The target is translin from Candidatus Woesearchaeota: MIDIKDFAEMKKKLEEFDEQRESLVSEVRNIVRLSKRIIYSVHRNDEKSSDESVAEIRKIVKATMQKVRKEPALLHSGLLKSAIQEYVEAVCFYEIIRNKRIPTHKELDVQPEHYLLGICDLTGELSRRSVNAAAGADYKTALEMKGIVSEIYDEMMQFDFANGELRKKFDSIKYEVKRLEEMALTISLDAGKLGFDGVSHGKGN

The starting nanobody, numbered sequentially along its chain: QVQLQESGGGLVQAGGSLRLSCAASGNVLPIDVMGWYRQAPGKEREFVAAITDRGYTRYADSVKGRFTISRDNAKNTVYLQMNSLKPEDTAVYYCASIADPYWGQGTQVTVSS

Here is the predicted structure of the unmutated complex.
């Protein structure tokens, strides 16, 4: 009744899928860990650590994508999606700080949805850097980061997102933009006070 | 590098109006926050008004309701409409780009009694 060869083939296929899934879990953990290291290293201006971590994460993501490209269930899994979001956020943050650019989704070899989710998370990271720079009186950095968040928000407004995670993340960016606008007005007041302290002008010219 | 040039100052009687302009030239990306400041003879420079590139504004209490800051991003120009002018408004008015910062040379506003 049972075709034993057919069942043996199904067993082999399921074992191969389980091995691929376990390998993906390990790679996802490494991608997430490296993403966090990149963000930490960039905030500390540790160029050597950030450069090395970006080179490593790009190699791991490339190898991961080559493996999962042939298996749709893994390629579209929530596990991979979450890791790629972190990857996009971290590498884009690195490239903004080091090279004043945002890489495209094609350069990063990622799906558009994963890219846009990572870009939304990136606005949170840029906003944090903006606020921290302002607190340290680095107003140039603060306003540059604010400008990038604003540009991202304006470009993403051109999309008509379906209800879901991406829509929710996009909608939350407006609160970050509003907060950064208020910070910018506070900076303008503080800058005037520095000019009124009787200190010889060293800024402007 | 950004260069800022104020214009529109002059002599006006109390209760009158003036419109100041600040034109930015050079590398104008990105002029995010622009402000107006003023300095009267023998006094410290004080904040007057600021505007973000998205149009959010803030005013010093002494000018609220009388002065209006606006901007035209296509022209990289910021304006200060000054209404109901008082002798206390007499000062050199400076525009500034806050990020770097850059300051204009100033334009004199004199309000006579």
């Amino acid at each position: 009744m049972i075709d034993i060869k057919d069942f043996a083939e199904m067993k082999k296929k399921l074992e191969e899928f389980d091995e691929q899934r376990e390998s993906l879990v390990s790679e996802v953990r490494n991608i997430v860990r490296l993403s966090k290291r990149i963000i930490y290293s960039v905030h500390r201006n540790d160029e050597k650590s950030s450069d090395e971590s970006v080179a490593e994460i790009r190699k791991i993501v490339k190898a991961t994508m080559q493996k999962v490209r042939k298996e749709p269930a893994l390629l579209h899994s929530g596990l991979l999606k979450s890791a790629i979001q972190e990857y996009v956020e971290a590498v884009c943050f690195y490239e903004i700080i080091r090279n004043k650019r945002i890489p495209t989704h094609k350069e990063l070899d990622v799906q558009p949805e994963h890219y846009l989710l990572g870009i939304c998370d990136l606005t949170g990271e840029l906003s944090r850097r903006s606020v921290n720079a302002a607190a340290g009186a680095d107003y140039k950095t603060a306003l540059e980061m604010k400008g990038i968040v604003s540009e991202i928000y304006d470009e993403m407004m051109q999309f008509d997102f379906a209800n879901g995670e991406l829509r929710k993340k996009f909608d939350s960016i407006k609160y970050e933009v509003k907060r950064l606008e208020e910070m910018a007005l506070t900076i303008s007041l503080d800058a005037g006070k520095l000019g009124f302290d009787g200190v010889s002008h060293g800024k402007g010219n | 590098q950004v260069q800022l040039q104020e214009s529109g100052g002059g002599l006006v009687q109390a209760g009158g109006s003036l419109r100041l302009s600040c034109a930015a030239s050079g590398n104008v990306l990105p002029i995010d926050v622009m402000g107006w400041y003023r300095q009267a003879p023998g006094k410290e420079r004080e904040f007057v008004a600021a505007i973000t590139d998205r149009g959010y504004t803030r005013y010093a209490d002494s000018v609220k309701g009388r002065f209006t800051i606006s901007r035209d991003n296509a022209k990289n120009t910021v304006y200060l409409q000054m209404n109901s002018l008082k002798p206390e408004d007499t000062a050199v008015y400076y525009c500034a780009s806050i990020a770097d910062p850059y300051w204009g040379q100033g334009t004199q506003v004199t309000v006579s009694s």

Every structure and binding effect described here is computed rather than measured.

The first candidate is Ala50Trp/Ile98Thr/Asp100Tyr. In CDR2, Ala50 grazes target Leu185 and Ser188; in CDR3, Ile98 rests on target Ser188 and Asp100 forms a salt bridge with target Lys140. The combination is predicted to diminish binding sharply. No reliable pose emerges, though crowding by tryptophan and the lost charge pair are plausible causes.

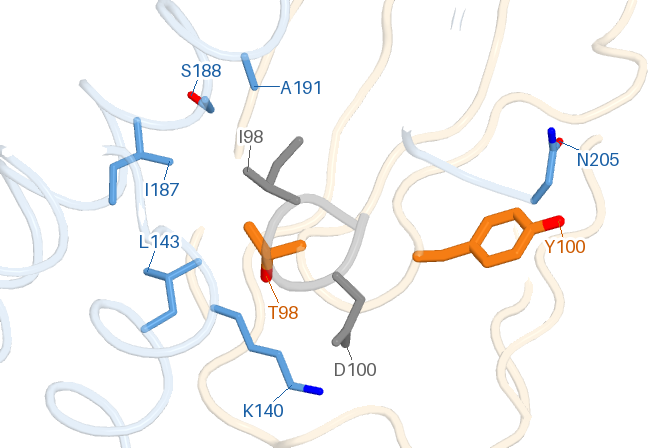
Ile98Thr/Asp100Tyr overlaid on the earlier pose near target Lys140 and Ser188, with old side chains gray, new ones orange and target residues blue. The close-ups each come from a single predicted structure, whose polar contacts are dashed; the text follows the consensus of the predictions, so the two can differ.

In Asp32Tyr/Thr52Tyr/Tyr56Ile, the original CDR1 aspartate pairs with target Lys146, while Thr52 and Tyr56 of CDR2 meet target Glu181, the threonine through a hydrogen bond. This candidate is far inferior by the score. Its placement is uncertain; tyrosine may be too large to replace Thr52.

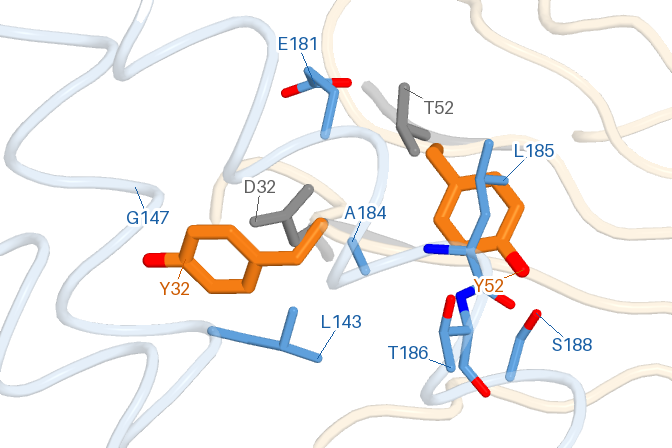
Thr52Tyr/Asp32Tyr overlaid on the earlier pose, with target Leu143, Glu181 and Leu185.

Thr52Lys/Tyr56Leu/Pro101Phe replaces the same CDR2 pair, along with a CDR3 proline that skims the target's tail, Lys203 to Asn205. By the model, it is much less likely to bind, and it finds no dependable pose. Lysine could complement target Glu181 in charge, but perhaps fits poorly where threonine sits.

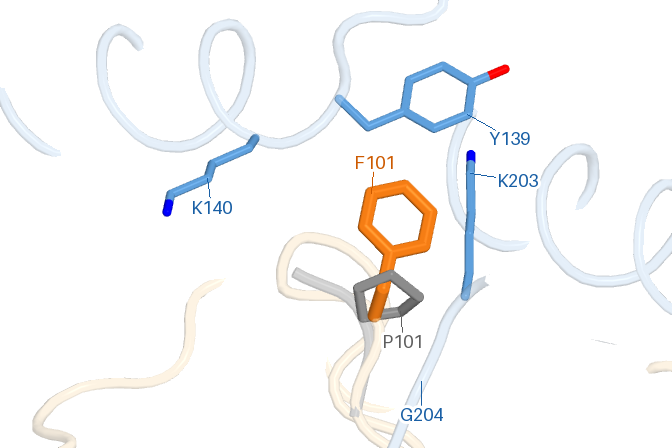
Pro101Phe overlaid on the earlier pose, with target Tyr139, Lys140 and Lys203.

Next is Thr52Ile/Arg58Lys/Tyr102Ser. Besides Thr52, it alters CDR2's Arg58, which pairs with target Glu182 and hydrogen-bonds to target Thr186, and CDR3's Tyr102, which has no stable contact. Binding is predicted to weaken greatly. The model cannot place the binder confidently, possibly because isoleucine lacks the hydroxyl that bonds to target Glu181.

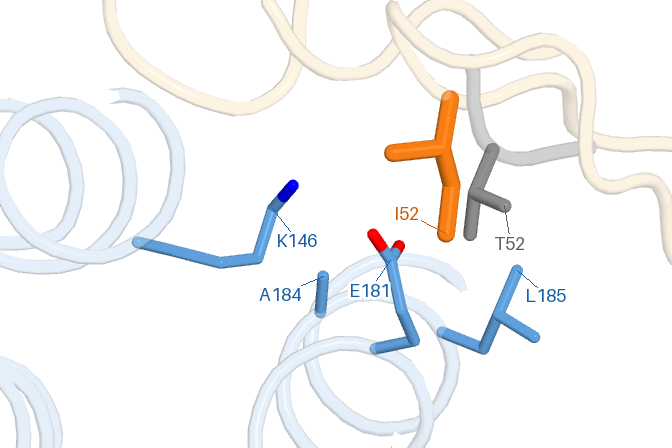
Thr52Ile beside target Lys146, Glu181 and Leu185.

Ala50Tyr/Asp100Asn/Tyr102Lys changes the alanine near target Leu185, the aspartate paired with target Lys140, and the free tyrosine. The score rates it far inferior. With no trustworthy pose, one can only suspect that another ring at position 50 crowds the target helix.

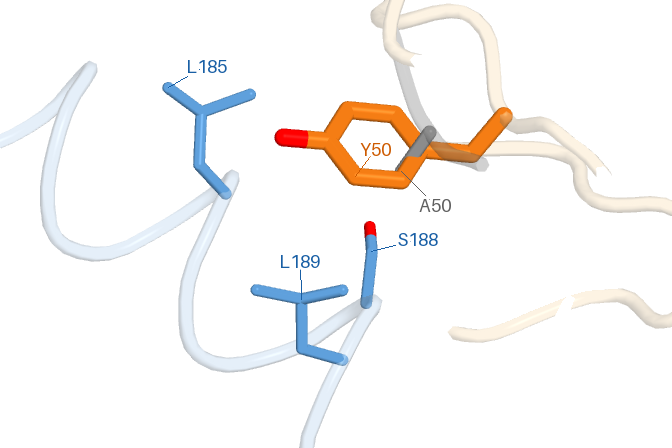
Ala50Tyr with target Leu185, Ser188 and Leu189.

Arg54Asn/Tyr56Phe/Arg58Asn stays within CDR2, where the arginines pair with target Asp154 and Glu182, respectively, and Tyr56 leans on target Glu181. These mutations are predicted to diminish binding severely, leaving the pose unresolved. Removing both positive charges together may be costly on this acidic surface.

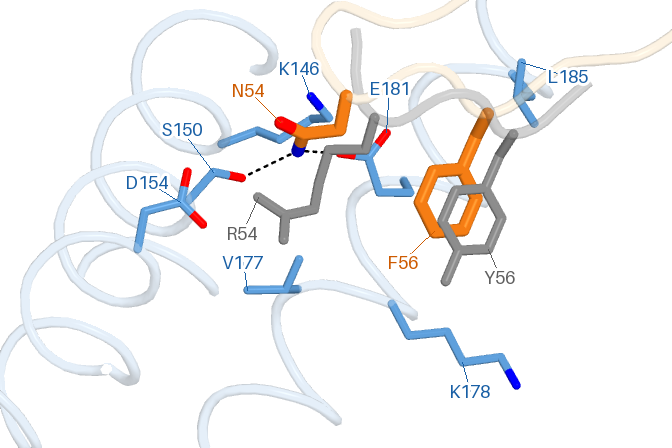
Arg54Asn/Tyr56Phe with target Asp154, Val177 and Glu181.

Arg54Tyr is tried alone. Besides its salt bridge, the arginine lies against target Val177 and Glu181. Predicted binding is essentially unchanged, so the starting design remains the template, the best design so far. Tyrosine hydrogen-bonds to target Asp154 and the Ser150 backbone and packs against target Tyr153, while binder Asp53 loses its pairing with target Lys146. The gains and losses apparently cancel.

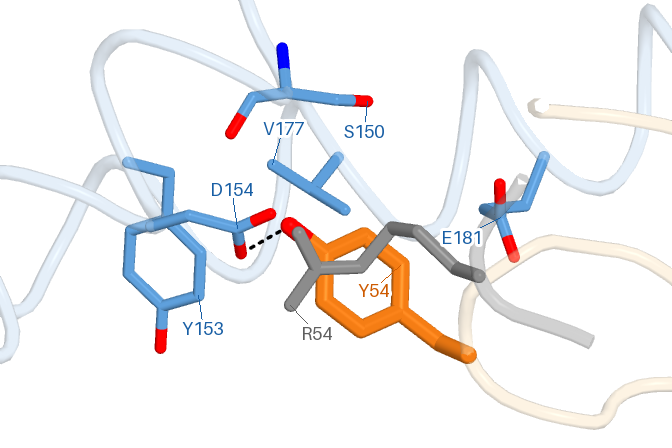
Arg54Tyr among target Ser150, Tyr153, Asp154 and Glu181.

Pro101Arg replaces only the proline that brushes the target's tail. It is predicted to boost binding and becomes the template. Arginine hydrogen-bonds to the backbone of target Ala137 and packs against target Tyr139 and Phe196. The pose shifts, bringing binder Ile98 onto target Tyr139 and separating binder Asp32 from target Lys146. A long side chain with a hydrogen-bonding tip probably anchors CDR3 where proline cannot reach.

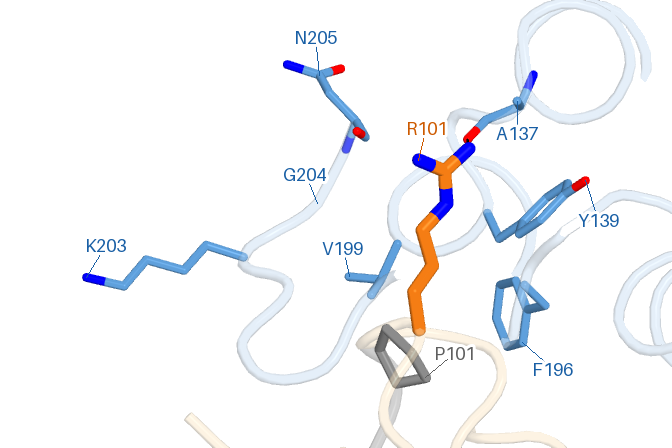
Pro101Arg with target Ala137, Tyr139 and Phe196.

In Ala50Pro/Arg54Tyr/Asp100Ile, the outgoing alanine lightly touches target Leu185 and Ser188, the arginine pairs with target Asp154 and Glu181, and the aspartate now lacks a steady partner. The candidate is far less likely to bind, by the model, and has no credible pose. Since Arg54Tyr was neutral earlier, suspicion falls on the others, particularly proline, which can distort a strand.

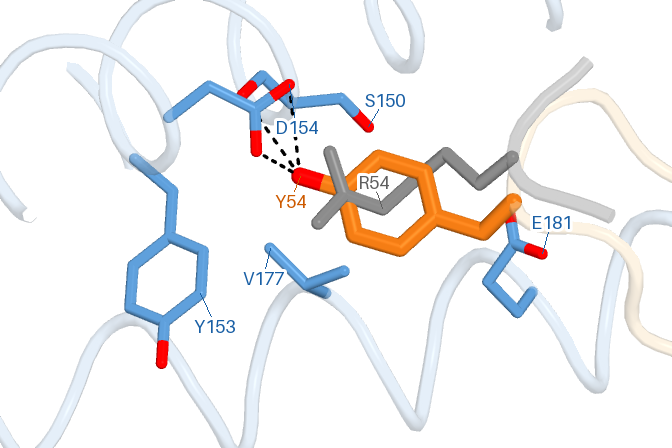
Arg54Tyr with target Ser150, Asp154 and Val177.

Asp53Glu/Ile98Val/Arg101Asn alters a CDR2 aspartate paired with target Lys146 and the two CDR3 residues resting on target Tyr139 and Phe196. It is predicted to weaken binding. Glu53 loses the salt bridge, Val98 keeps only target Ser188, and Asn101 merely grazes target Gly198 and Val199. The shorter CDR3 side chains seem unable to cover the aromatic patch.

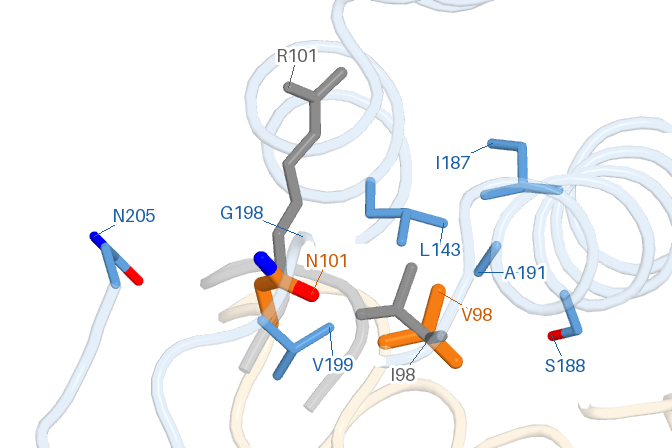
Arg101Asn/Ile98Val with target Ser188, Gly198 and Val199.

Val33Leu/Arg54Asn/Arg101Gly changes a CDR1 valine touching target Leu143, the arginine paired with target Asp154, and the arginine bonded to target Ala137. By the score, the result is greatly inferior. No convincing pose is found; glycine's inability to supply Arg101's contacts is a likely contributor.

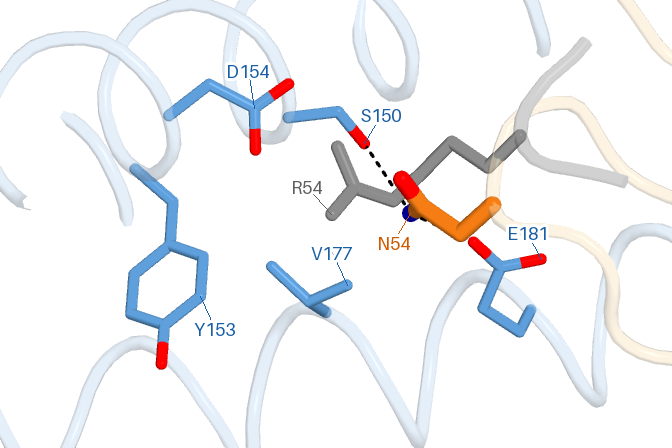
Arg54Asn with target Ser150, Asp154 and Glu181.

Ile31Tyr/Arg58Gly/Tyr102Ala follows. Ile31 of CDR1 sits against target Leu143 and Glu144, Arg58 pairs with target Glu182, and Tyr102 barely reaches target Phe196. Together the mutations are predicted to strengthen binding, and all three enter the template. Tyr31 lies over target Gly147 and hydrogen-bonds to target Glu151, while Gly58 and Ala102 make little or no contact. Glycine's lack of a side chain plausibly leaves room for the ring, although Tyr31's contribution is not isolated.

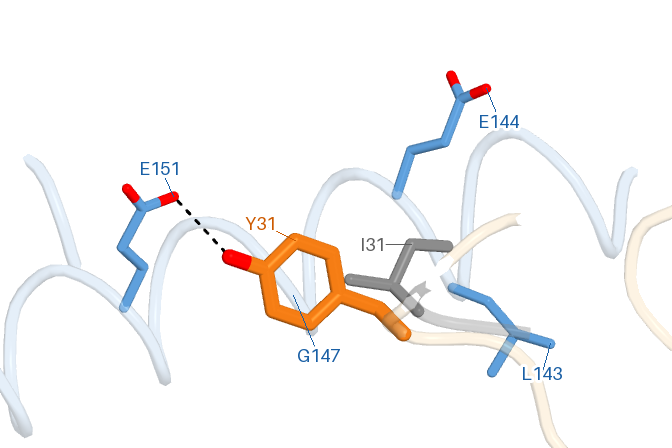
Ile31Tyr with target Leu143, Glu144, Gly147 and Glu151.

Tyr31Arg/Asp32Ala/Ile98Glu replaces that tyrosine, an aspartate now only brushing target Leu143, and the isoleucine nestled among target Tyr139, Leu143, Ser188 and Phe196. The model finds it much less likely to bind. In a shifted pose, Arg31 pairs with target Asp154, and Glu98 hydrogen-bonds to target Ser188 but leaves Tyr139 and Leu143. Placing a charge in this largely hydrophobic patch probably costs more than the new bonds repay.

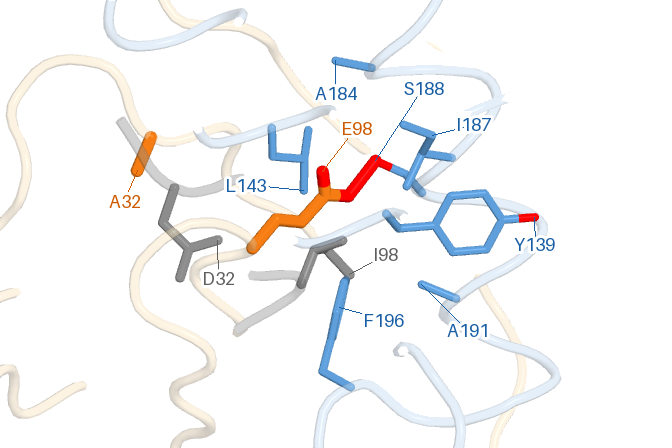
Ile98Glu/Asp32Ala with target Tyr139, Leu143, Ser188 and Phe196.

In Val33Asp/Met34Phe/Arg54Asn, the original valine rests on target Leu143, CDR1's methionine makes no lasting contact, and the arginine pairs with target Asp154. This candidate is superior by the score and takes over as the template. Asp33 keeps the Leu143 contact and pairs with target Lys146, which binder Asp53 releases. Phe34 stays off the interface, Asn54 scarcely touches it, and binder Tyr31 gains target Ile148. The new salt bridge may help, but the credit cannot be divided.

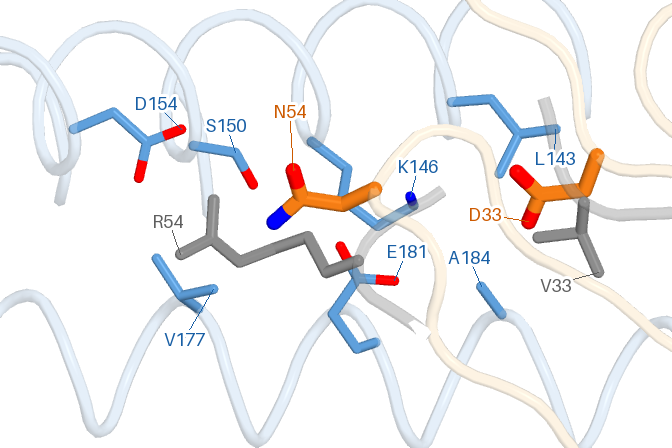
Arg54Asn/Val33Asp with target Leu143, Lys146 and Asp154.

Thr52Tyr/Asp100Glu/Arg101Phe alters the threonine bonded to target Glu181, an aspartate without a steady partner, and the arginine bonded to target Ala137. A steep drop in binding is predicted, with no reliable pose. Phenylalanine cannot make arginine's hydrogen bond, and tyrosine may again crowd position 52.

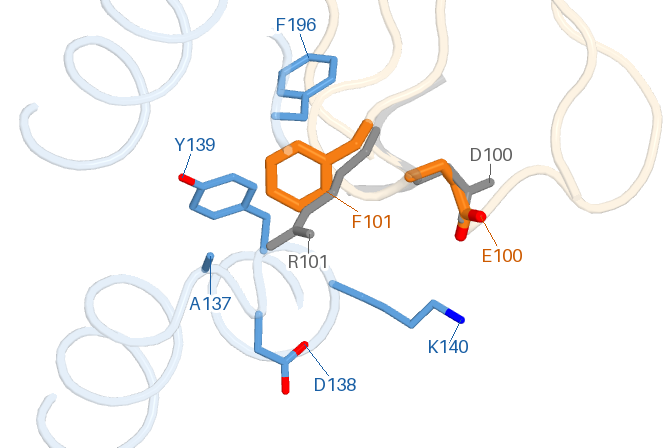
Arg101Phe/Asp100Glu overlaid on the earlier pose, with target Ala137, Tyr139 and Phe196.

The best design carries Ile31Tyr/Val33Asp/Met34Phe/Arg54Asn/Arg58Gly/Pro101Arg/Tyr102Ala. It has a confidently modelled interface and is far superior to the start by the score: QVQLQESGGGLVQAGGSLRLSCAASGNVLPYDDFGWYRQAPGKEREFVAAITDNGYTGYADSVKGRFTISRDNAKNTVYLQMNSLKPEDTAVYYCASIADRAWGQGTQVTVSS

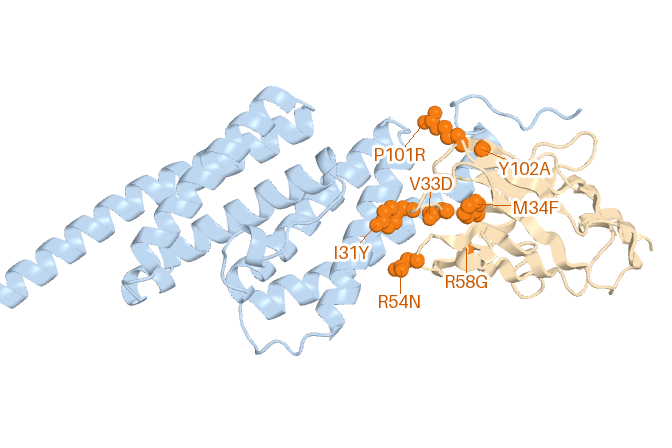
The final complex, with the target pale blue, the binder pale orange and the mutated side chains as orange spheres.

Against this target, the predictions favor a CDR3 that covers target Tyr139, Leu143 and Phe196, using a hydrophobic isoleucine at 98 and an arginine at 101 that also reaches the target's Ala137 backbone. Pro101Arg is the only gain shown in isolation. In CDR1, they favor a tyrosine at 31 spanning target Gly147 and Glu151, and an acid at 33 facing target Lys146. Along the target helix from Glu181 to Gly192, the binder keeps a small hydroxyl side chain at 52, Tyr56, and the untested framework aromatics Tyr37 and Phe47. The arginines at 54 and 58 appear dispensable.

The predictions argue against bulk or proline at 50, larger residues at 52, a charge at 98, and giving up Arg101. Replacing Tyr56 or Asp100 also always accompanies a predicted loss. All these warnings come from combined mutations, so each remains an inference.